Interviewer: The target is the MATH domain of the Arabidopsis thaliana MATH domain and coiled-coil domain-containing protein At3g58240.

Target sequence: DNKFTWVIKNFCSVSPKPIYSDQFLIGGNKWHILAYSKKRDGHQFLCLDLELVDCEFLPSEWRKVVKVSFTVVNFFSKKLSRQIGLKHCFNKKERSKGGSLFHLSELTDKKSGFLVDGEVEIVAQI

Starting binder sequence: SAEILKKYLEEIGEMYLDLNEDEGLTYIITRSEQISPDGKEVLITFTLTVRDEDGKVFFYLIASLLEPINN

In silico complex, binder last:
Amino acid sequence: DNKFTWVIKNFCSVSPKPIYSDQFLIGGNKWHILAYSKKRDGHQFLCLDLELVDCEFLPSEWRKVVKVSFTVVNFFSKKLSRQIGLKHCFNKKERSKGGSLFHLSELTDKKSGFLVDGEVEIVAQI
Amino acid sequence: SAEILKKYLEEIGEMYLDLNEDEGLTYIITRSEQISPDGKEVLITFTLTVRDEDGKVFFYLIASLLEPINN
């Protein structure tokens, strides 16, 4: 199974300090998702990373090439869901990788459909 | 608005180029439109595609919005 769904409840905002999803097992590896903000030119962006967990138990020169996509679900219409995708070689020096998807003002606008009843739903697919 | 969304995607594209200067990245933004069956709305979809020097996709972002059609 190549999919994990993270529902963030009581979402208000995110900061540069990440919040973490539950851990999940895909492809024989344990992962979790990080959500945090990054600021550029006075604007704040939602960023999502995939991070490999418990990698200290792997050989010292381990590497794992992964294609990952993140979809932030639009509760009003699936056609408005926003998706990013990337390919990354996870290794000891780069255990996490992801990308920016939103200005935070877009995500938190209650008319947008991405934040409903205090919830944001994120689907990772590996 | 579509113009604002495109501007945000341009900012994200530029961020990728800045953070990965040694990768030789470039990006494009493409736009497509799909008119609703009743003709009252248009779905506008932008795709930001970031490619390396070999033309391989490094990162992509797909974002859409609905706009009413006034005529």
């Amino acid at each position: 199974d190549n999919k994990f769904t993270w529902v963030i409840k009581n979402f208000c905002s995110v900061s540069p300090k990440p919040i973490y999803s539950d851990q999940f097992l895909i492809g024989g590896n344990k992962w979790h998702i990080l959500a945090y903000s990054k600021k550029r030119d006075g604007h704040q962006f939602l960023c999502l990373d995939l991070e490999l967990v418990d990698c200290e138990f792997l050989p010292s020169e381990w590497r794992k090439v992964v294609k990952v996509s993140f979809t932030v679900v639009n509760f009003f219409s699936k056609k408005l869901s926003r998706q990013i995708g990337l390919k990354h070689c996870f290794n000891k020096k780069e255990r996490s990788k992801g990308g920016s998807l939103f200005h935070l003002s877009e995500l938190t606008d209650k008319k947008s459909g991405f934040l409903v009843d205090g919830e944001v739903e994120i689907v990772a697919q590996i | 608005s579509a113009e604002i969304l495109k501007k945000y995607l341009e900012e994200i594209g530029e961020m990728y180029l800045d953070l990965n200067e040694d990768e030789g990245l470039t990006y494009i933004i493409t736009r497509s439109e799909q008119i609703s069956p009743d003709g009252k709305e248009v779905l506008i979809t932008f795709t930001l595609t970031v490619r390396d020097e070999d033309g391989k996709v490094f990162f992509y972002l797909i974002a859409s919005l609905l706009e009413p059609i006034n005529n």

Designer: Every structure and effect described here is a computed prediction, not a measurement.

Interviewer: How does the binder mutant Glu11Gln+Phe58Leu+Tyr60Arg compare with the start?

Designer: It probably underperforms by a wide margin. In the starting binder, Glu11 on the first helix hydrogen-bonds to target His43 and His103. Tyr60, on the third strand, lies against target Gln83, Ile84 and Gly85, hydrogen-bonding to Gln83 and pairing backbones with Gly85, while Phe58 grazes that same target strand. The mutant sits differently, and none of the three positions keeps a stable contact.

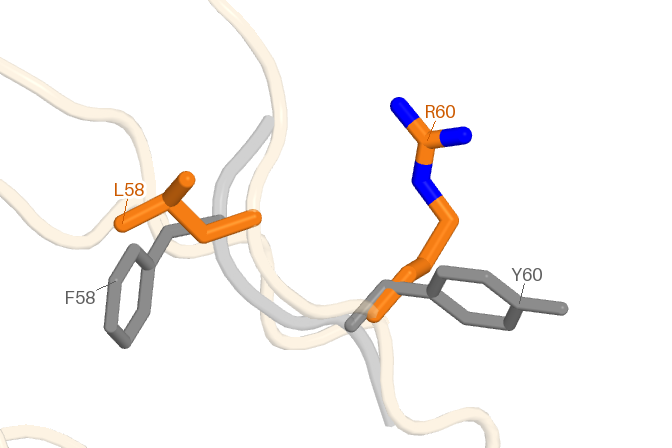
Tyr60Arg and Phe58Leu are shown with the old binder overlaid on the new pose, old side chains gray and new ones orange, with no target residue (otherwise blue) near enough to draw. Here and below, any dashes link polar atoms that lie close in one sampled model; a bond that most other predictions lack is treated as absent in the text.

Interviewer: What happens to binding with Ser64Ile+Leu66Val?

Designer: It is predicted to fall sharply. On the binder's third strand, Leu66 originally rests on target Leu80, and Ser64 skims target Lys79 and Leu80. The mutant has no reliable placement, so the contacts cannot say which change hurts.

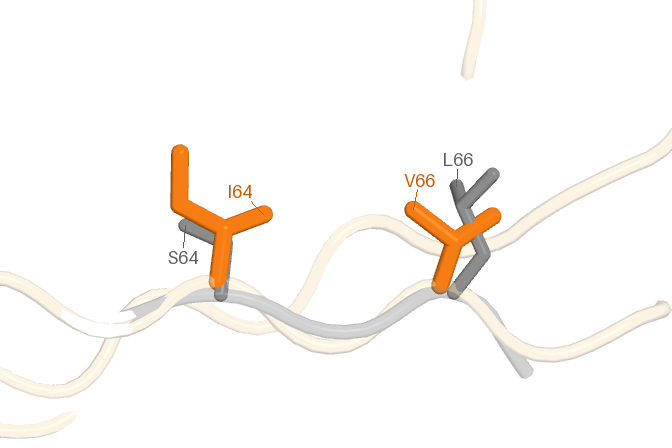
Ser64Ile and Leu66Val are shown with the old binder overlaid on the new pose.

Interviewer: Does Tyr16Gln+Ala63Lys gain affinity?

Designer: No, predicted affinity drops steeply. The binder's helix loses the hydrogen bond from Tyr16 to the backbone of target Gly98, along with packing by Tyr8 and Ile12. On the strand, Lys63 forms a salt bridge with target Glu106 but puts a positive charge beside target Arg82, where alanine simply packs. Either change could be responsible.

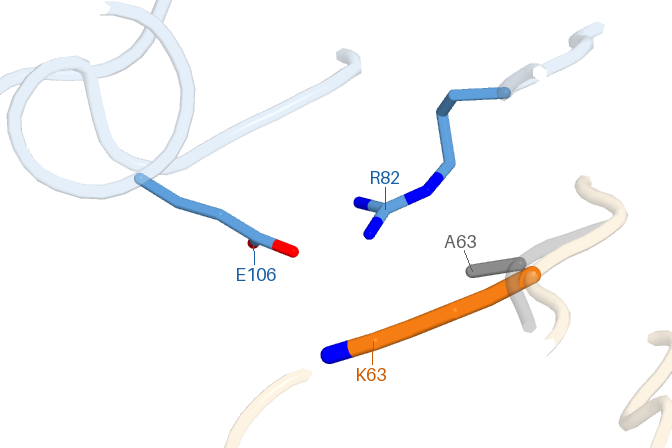
Ala63Lys is shown with target Arg82 and Glu106.

Interviewer: Would Met15Phe+Tyr60Phe+Ile62Ser be preferred over the start?

Designer: No, the start is expected to bind far better. Its Met15 rests on target Arg40 and Phe45, and its Tyr60 and Ile62 pair backbones with target Gly85 and Gln83. The changes touch both helix and strand, and the resulting pose is too uncertain to separate their effects.

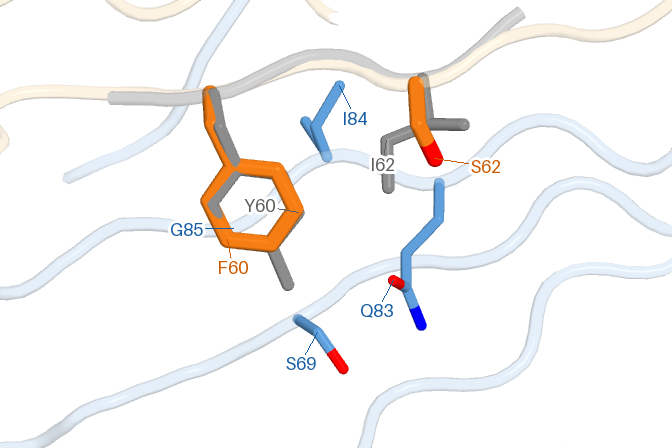
Tyr60Phe and Ile62Ser are shown with target Ser69, Gln83, Ile84 and Gly85.

Interviewer: If the start acquires Met15Leu+Phe59Glu+Ala63Glu, which way does binding move?

Designer: Far downward, the prediction says. These binder positions originally cover target Arg40, Phe45, Ile84 and Arg82, and no convincing complex remains. Replacing Phe59 with a charge beside the target's hydrophobic Ile84 may be costly, but that change is not isolated.

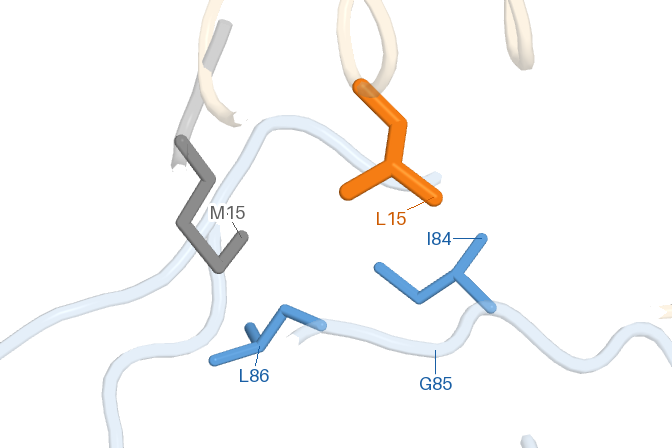
Met15Leu is shown with target Ile84, Gly85 and Leu86, the old binder overlaid on the new pose.

Interviewer: How does Phe59Tyr+Tyr60Lys+Ile62Ser measure up?

Designer: It probably does far worse than the start. All three changes fall where the binder's strand runs along target Gln83 to Gly85, and the mutant finds no dependable position. Lysine and serine favor strands less than the residues they replace, which might weaken the pairing.

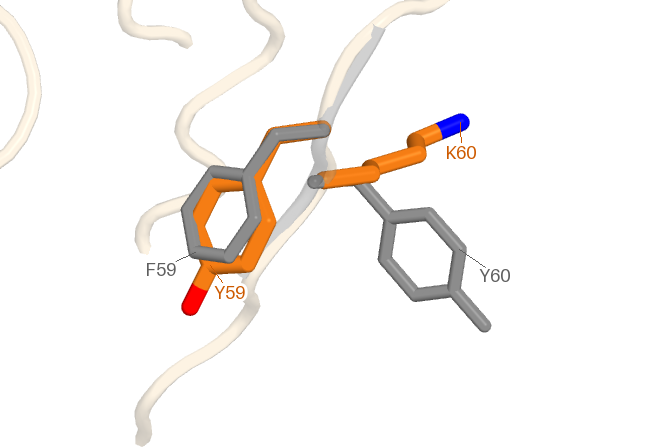
Tyr60Lys and Phe59Tyr are shown with the old binder overlaid on the new pose.

Interviewer: What does Phe58Asn+Tyr60His do to binding?

Designer: Predicted binding goes down a long way. The binder shifts, losing both the light touch of Phe58 and the packing and hydrogen bonds of Tyr60. Tyrosine has more contacts to lose, making it the likelier cause, though this pair cannot settle that.

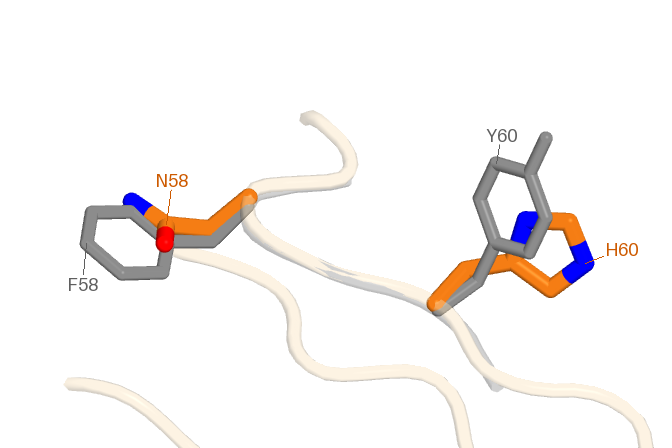
Tyr60His and Phe58Asn are shown with the old binder overlaid on the new pose.

Interviewer: Does Glu11Ser+Leu19Tyr+Phe59Tyr raise affinity?

Designer: No, it greatly reduces modelled affinity. In the starting binder, Glu11 bonds to target His43 and His103, Leu19 just reaches target Lys38, and Phe59 covers target Ile84. The mutant cannot be placed with confidence, so the cause stays open.

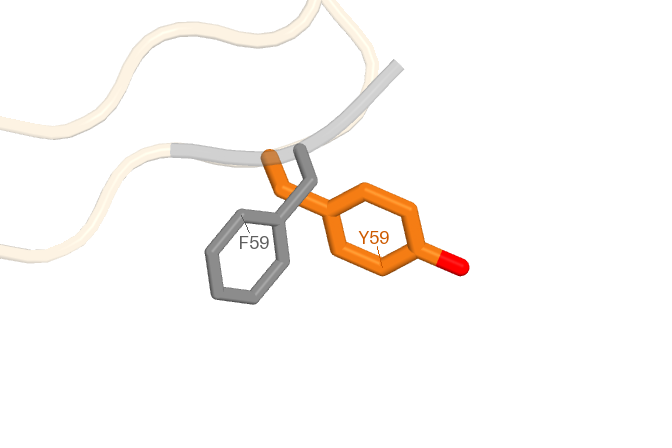
Phe59Tyr is shown with the old binder overlaid on the new pose.

Interviewer: Would Phe58Val+Leu61Ile be preferred for engaging the target?

Designer: Yes, it is predicted to bind better and becomes the current lead. Binder Val58 makes a backbone hydrogen bond with target Lys87, which phenylalanine only brushes. Ile61 keeps leucine's contacts with target Arg82, Ile84 and Leu101. Elsewhere, binder Ile12, Leu19 and Asn20 gain contacts with target Leu101, Lys38 and Lys97, respectively. Both new side chains are beta-branched and favor strands, so together they may steady the pairing.

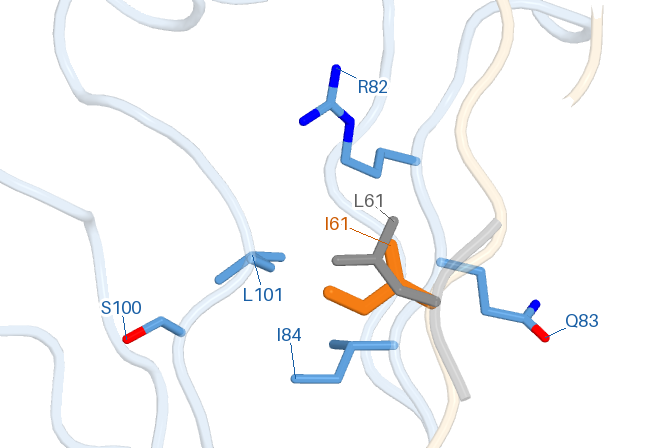
Leu61Ile is shown with target Arg82, Gln83, Ile84, Ser100 and Leu101.

Interviewer: Suppose the current lead acquires Leu5Lys+Leu19Trp+Phe59His. Where does binding go?

Designer: Downward, in the prediction. Binder Lys5 bridges to target Glu106 but sits near the like charge of target Arg82, both of which leucine hardly touches. Trp19 extends its packing from target Lys38 to Cys47 and Gly99, and His59 stays on target Ile84 while bonding to the Gly85 backbone. However, binder Glu11 loses target His43, and Ile61 loses target Leu101. The new contacts apparently do not repay the repulsion and lost contacts.

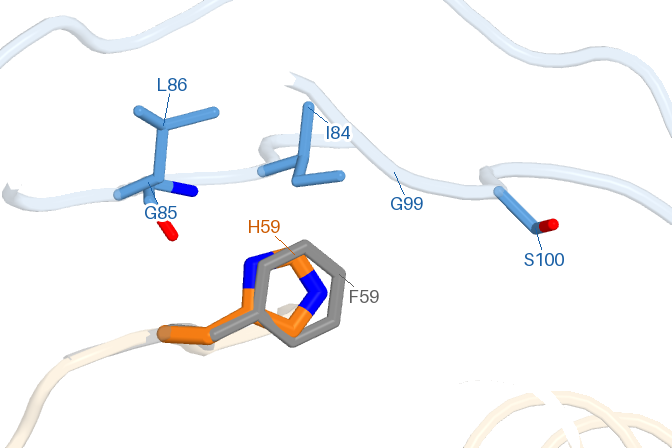
Phe59His is shown with target Ile84, Gly85, Leu86, Gly99 and Ser100.

Interviewer: How does Leu19Asp compare with the current lead?

Designer: It probably outperforms it slightly, and is carried forward. On the binder's helix, leucine only packs against target Lys38, whereas aspartate forms a salt bridge with it. Binder Met15 now touches that lysine too. Matching the charge plausibly explains the small gain.

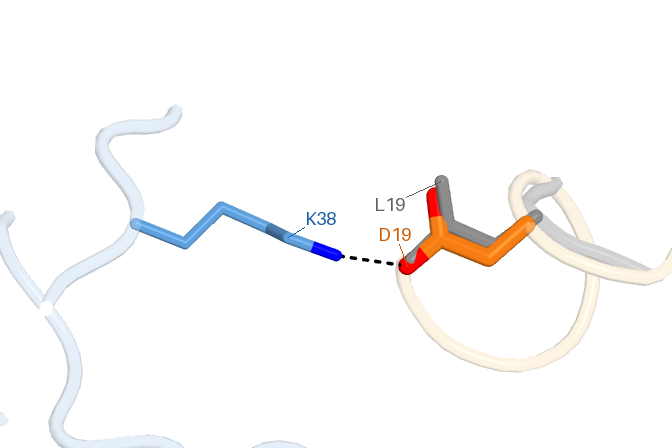
Leu19Asp is shown with target Lys38.

Interviewer: What happens to binding with Glu11Ser+Val58Asp+Ala63Tyr?

Designer: It is expected to go down. Binder Ser11 still touches target Phe45 but lacks glutamate's bond to His43. Asp58 keeps the backbone bond with target Lys87, and Tyr63 stays on target Arg82. Binder Met15, Ile61 and Leu66 lose their packing on target Lys38, Leu101 and Leu80, suggesting a looser fit that cannot be pinned on one change.

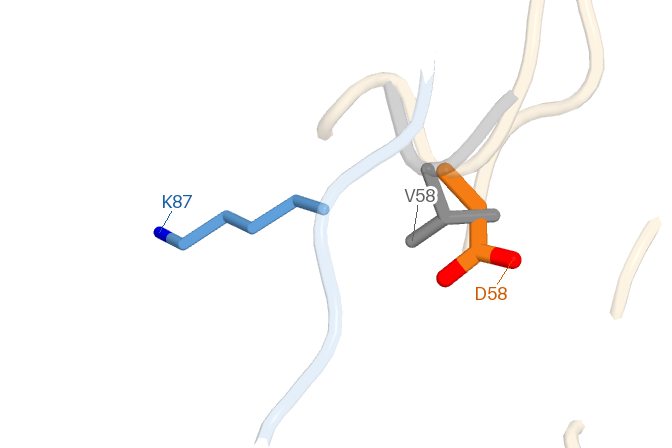
Val58Asp is shown with target Lys87.

Interviewer: Is Tyr60Glu+Ile61Leu+Ile62Ser a gain in affinity?

Designer: No, computed affinity falls. The backbone bonds to target Gly85 and Gln83 survive, and binder Leu61 has the same partners as isoleucine. Glu60, though, lacks tyrosine's packing and its hydrogen bond to target Gln83, and binder Lys56 ends up near the like charge of target Lys87. Backbone pairing seems to be only part of what this strand contributes.

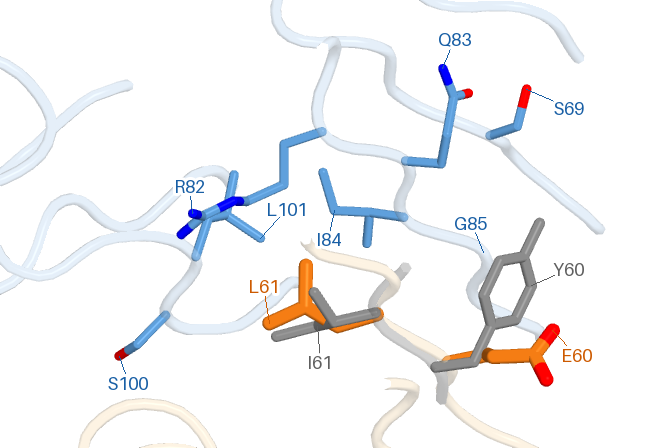
Ile61Leu and Tyr60Glu are shown with target residues including Arg82, Gln83, Ile84, Gly85 and Leu101.

Interviewer: Would Tyr60His alone be preferred over the current lead?

Designer: No, the current lead is predicted to bind far better. The binder adopts another pose, and position 60 loses its hold on target Gln83, Ile84 and Gly85. This isolates the tyrosine, whose larger ring probably covers the flat surface at the glycine well. The contacts do not explain why histidine upsets the pose when the mutant containing Glu60 keeps its pairing.

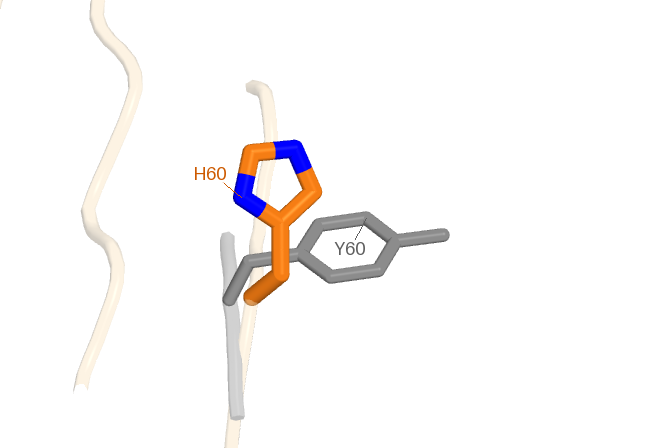
Tyr60His is shown with the old binder overlaid on the new pose.

Interviewer: If the current lead takes on Tyr8Leu, which way does binding move?

Designer: Probably nowhere; the prediction stays flat, and Tyr8 is kept. This binder helix position trades packing on target His103 and Glu106 for Phe45, Phe102 and His103, while binder Glu11 switches its bond from target His43 to His103. The two arrangements appear to serve about equally.

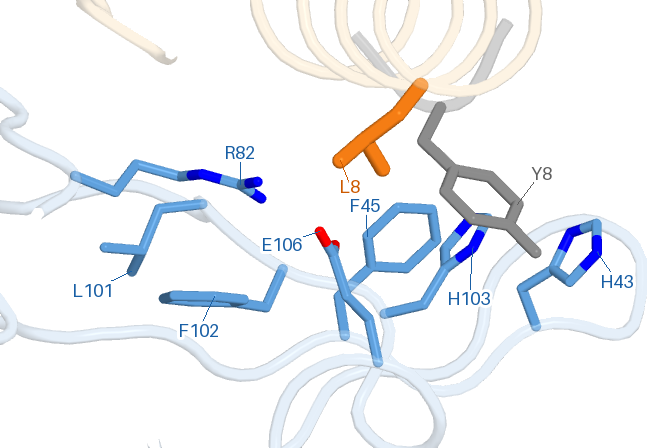
Tyr8Leu is shown with target residues including Phe45, Phe102, His103 and Glu106.

Interviewer: How does Tyr16Ser fare against the current lead?

Designer: It probably underperforms slightly. Binder Tyr16 only grazes target Lys97 and Gly98 here, and serine makes no lasting contact. Binder Asn20 also loses its bond to target Lys97, and Met15 and Tyr60 lose some packing, so the ring may help position other residues.

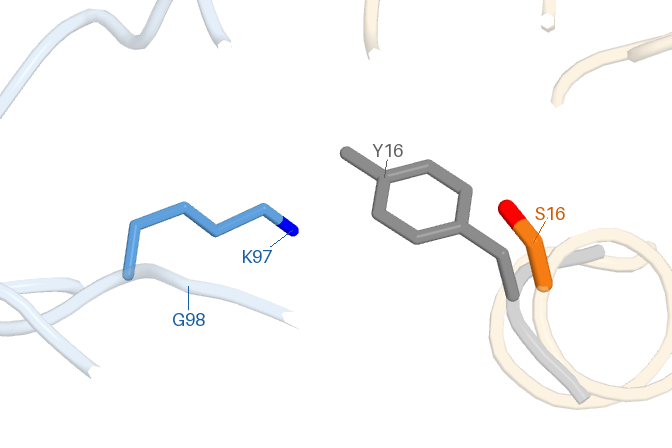
Tyr16Ser is shown with target Lys97 and Gly98.

Interviewer: What does Ile12Asn do to binding?

Designer: Modelled binding stays put, so the change is not adopted. Binder Ile12 sits against target Phe45, Ser100 and Leu101. Asparagine gives up Leu101 but keeps the others and hydrogen-bonds to Ser100, while binder Tyr8 picks up Leu101. Those gains may offset the lost hydrophobic contact.

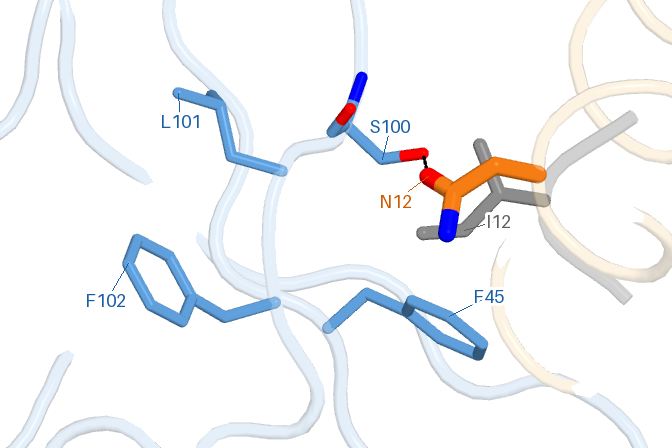
Ile12Asn is shown with target Phe45, Ser100, Leu101 and Phe102.

Interviewer: Does Lys56Glu+Phe59Met+Leu66Ile increase affinity?

Designer: Yes, predicted affinity improves, and this becomes the current lead. In a binder loop, Lys56 has no stable partner, whereas Glu56 forms a salt bridge with target Lys87. Met59 keeps target Ile84 and exchanges Gly99 for Leu86, which binder Tyr16 now touches too. Ile66 stays on target Leu80. The charge match and a flexible side chain on a hydrophobic patch are both plausible contributors, but neither is isolated.

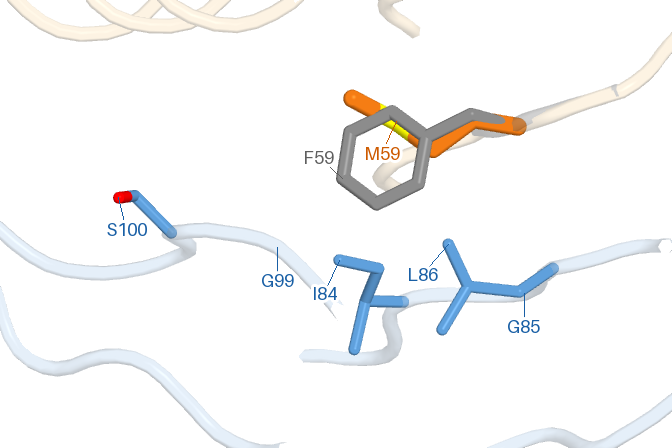
Phe59Met is shown with target Ile84, Gly85, Leu86, Gly99 and Ser100.

Interviewer: Would Ile12Tyr be preferred over the current lead?

Designer: No, neither is predicted to bind better, so Ile12 stays. Tyrosine keeps isoleucine's partners, adds packing on target Phe102 and His103, and hydrogen-bonds to Glu106 and the His103 backbone. Meanwhile binder Glu11 loses target His43 and Phe45, and Met15 loses target Lys38, so gains and losses may cancel.

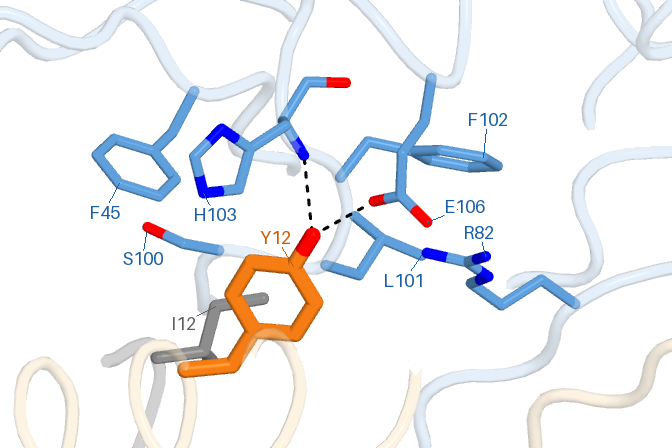
Ile12Tyr is shown with target residues including Phe45, Phe102, His103 and Glu106.

Interviewer: Which design comes out best overall?

Designer: The one carrying Leu19Asp+Lys56Glu+Phe58Val+Phe59Met+Leu61Ile+Leu66Ile. It is predicted to bind far better than the start, with a confidently modelled interface.

Its sequence is: SAEILKKYLEEIGEMYLDDNEDEGLTYIITRSEQISPDGKEVLITFTLTVRDEDGEVVMYIIASLIEPINN

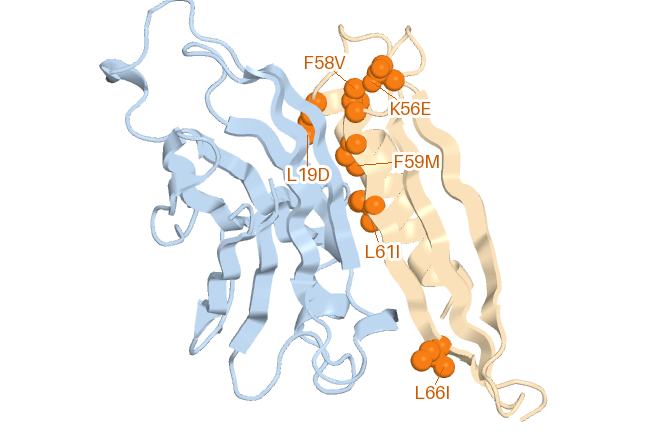
The whole final complex is shown with the target pale blue, the binder pale orange and side chains that differ from the start as orange spheres.

Interviewer: What does this target want from a binder?

Designer: The predictions favor a strand whose positions 58, 60 and 62 pair backbones with target Lys87, Gly85 and Gln83. Tyrosine at 60 has the clearest support, since every mutant replacing it fares worse, including a single change. Around it they favor beta-branched Val58 and Ile61, methionine at 59 against target Ile84 and Leu86, isoleucine at 62, a small alanine at 63 by target Arg82, and isoleucine at 66 on target Leu80. Those preferences all rest on combined changes.

They also favor a helix that covers target Phe45 with Glu11, Ile12 and Met15, and acidic side chains facing the target's basic ones: binder Asp18 at Arg40, Asp19 at Lys38 and Glu56 at Lys87. The helix has some latitude, accepting leucine at 8 and asparagine or tyrosine at 12, while tyrosine is mildly preferred to serine at 16.

The predictions argue against replacing binder Tyr60 and, less directly, against charged or bulky residues at 63, polar ones at 59 and serine at 62. Extra contacts at one position are no assurance of better predicted binding when others are lost elsewhere.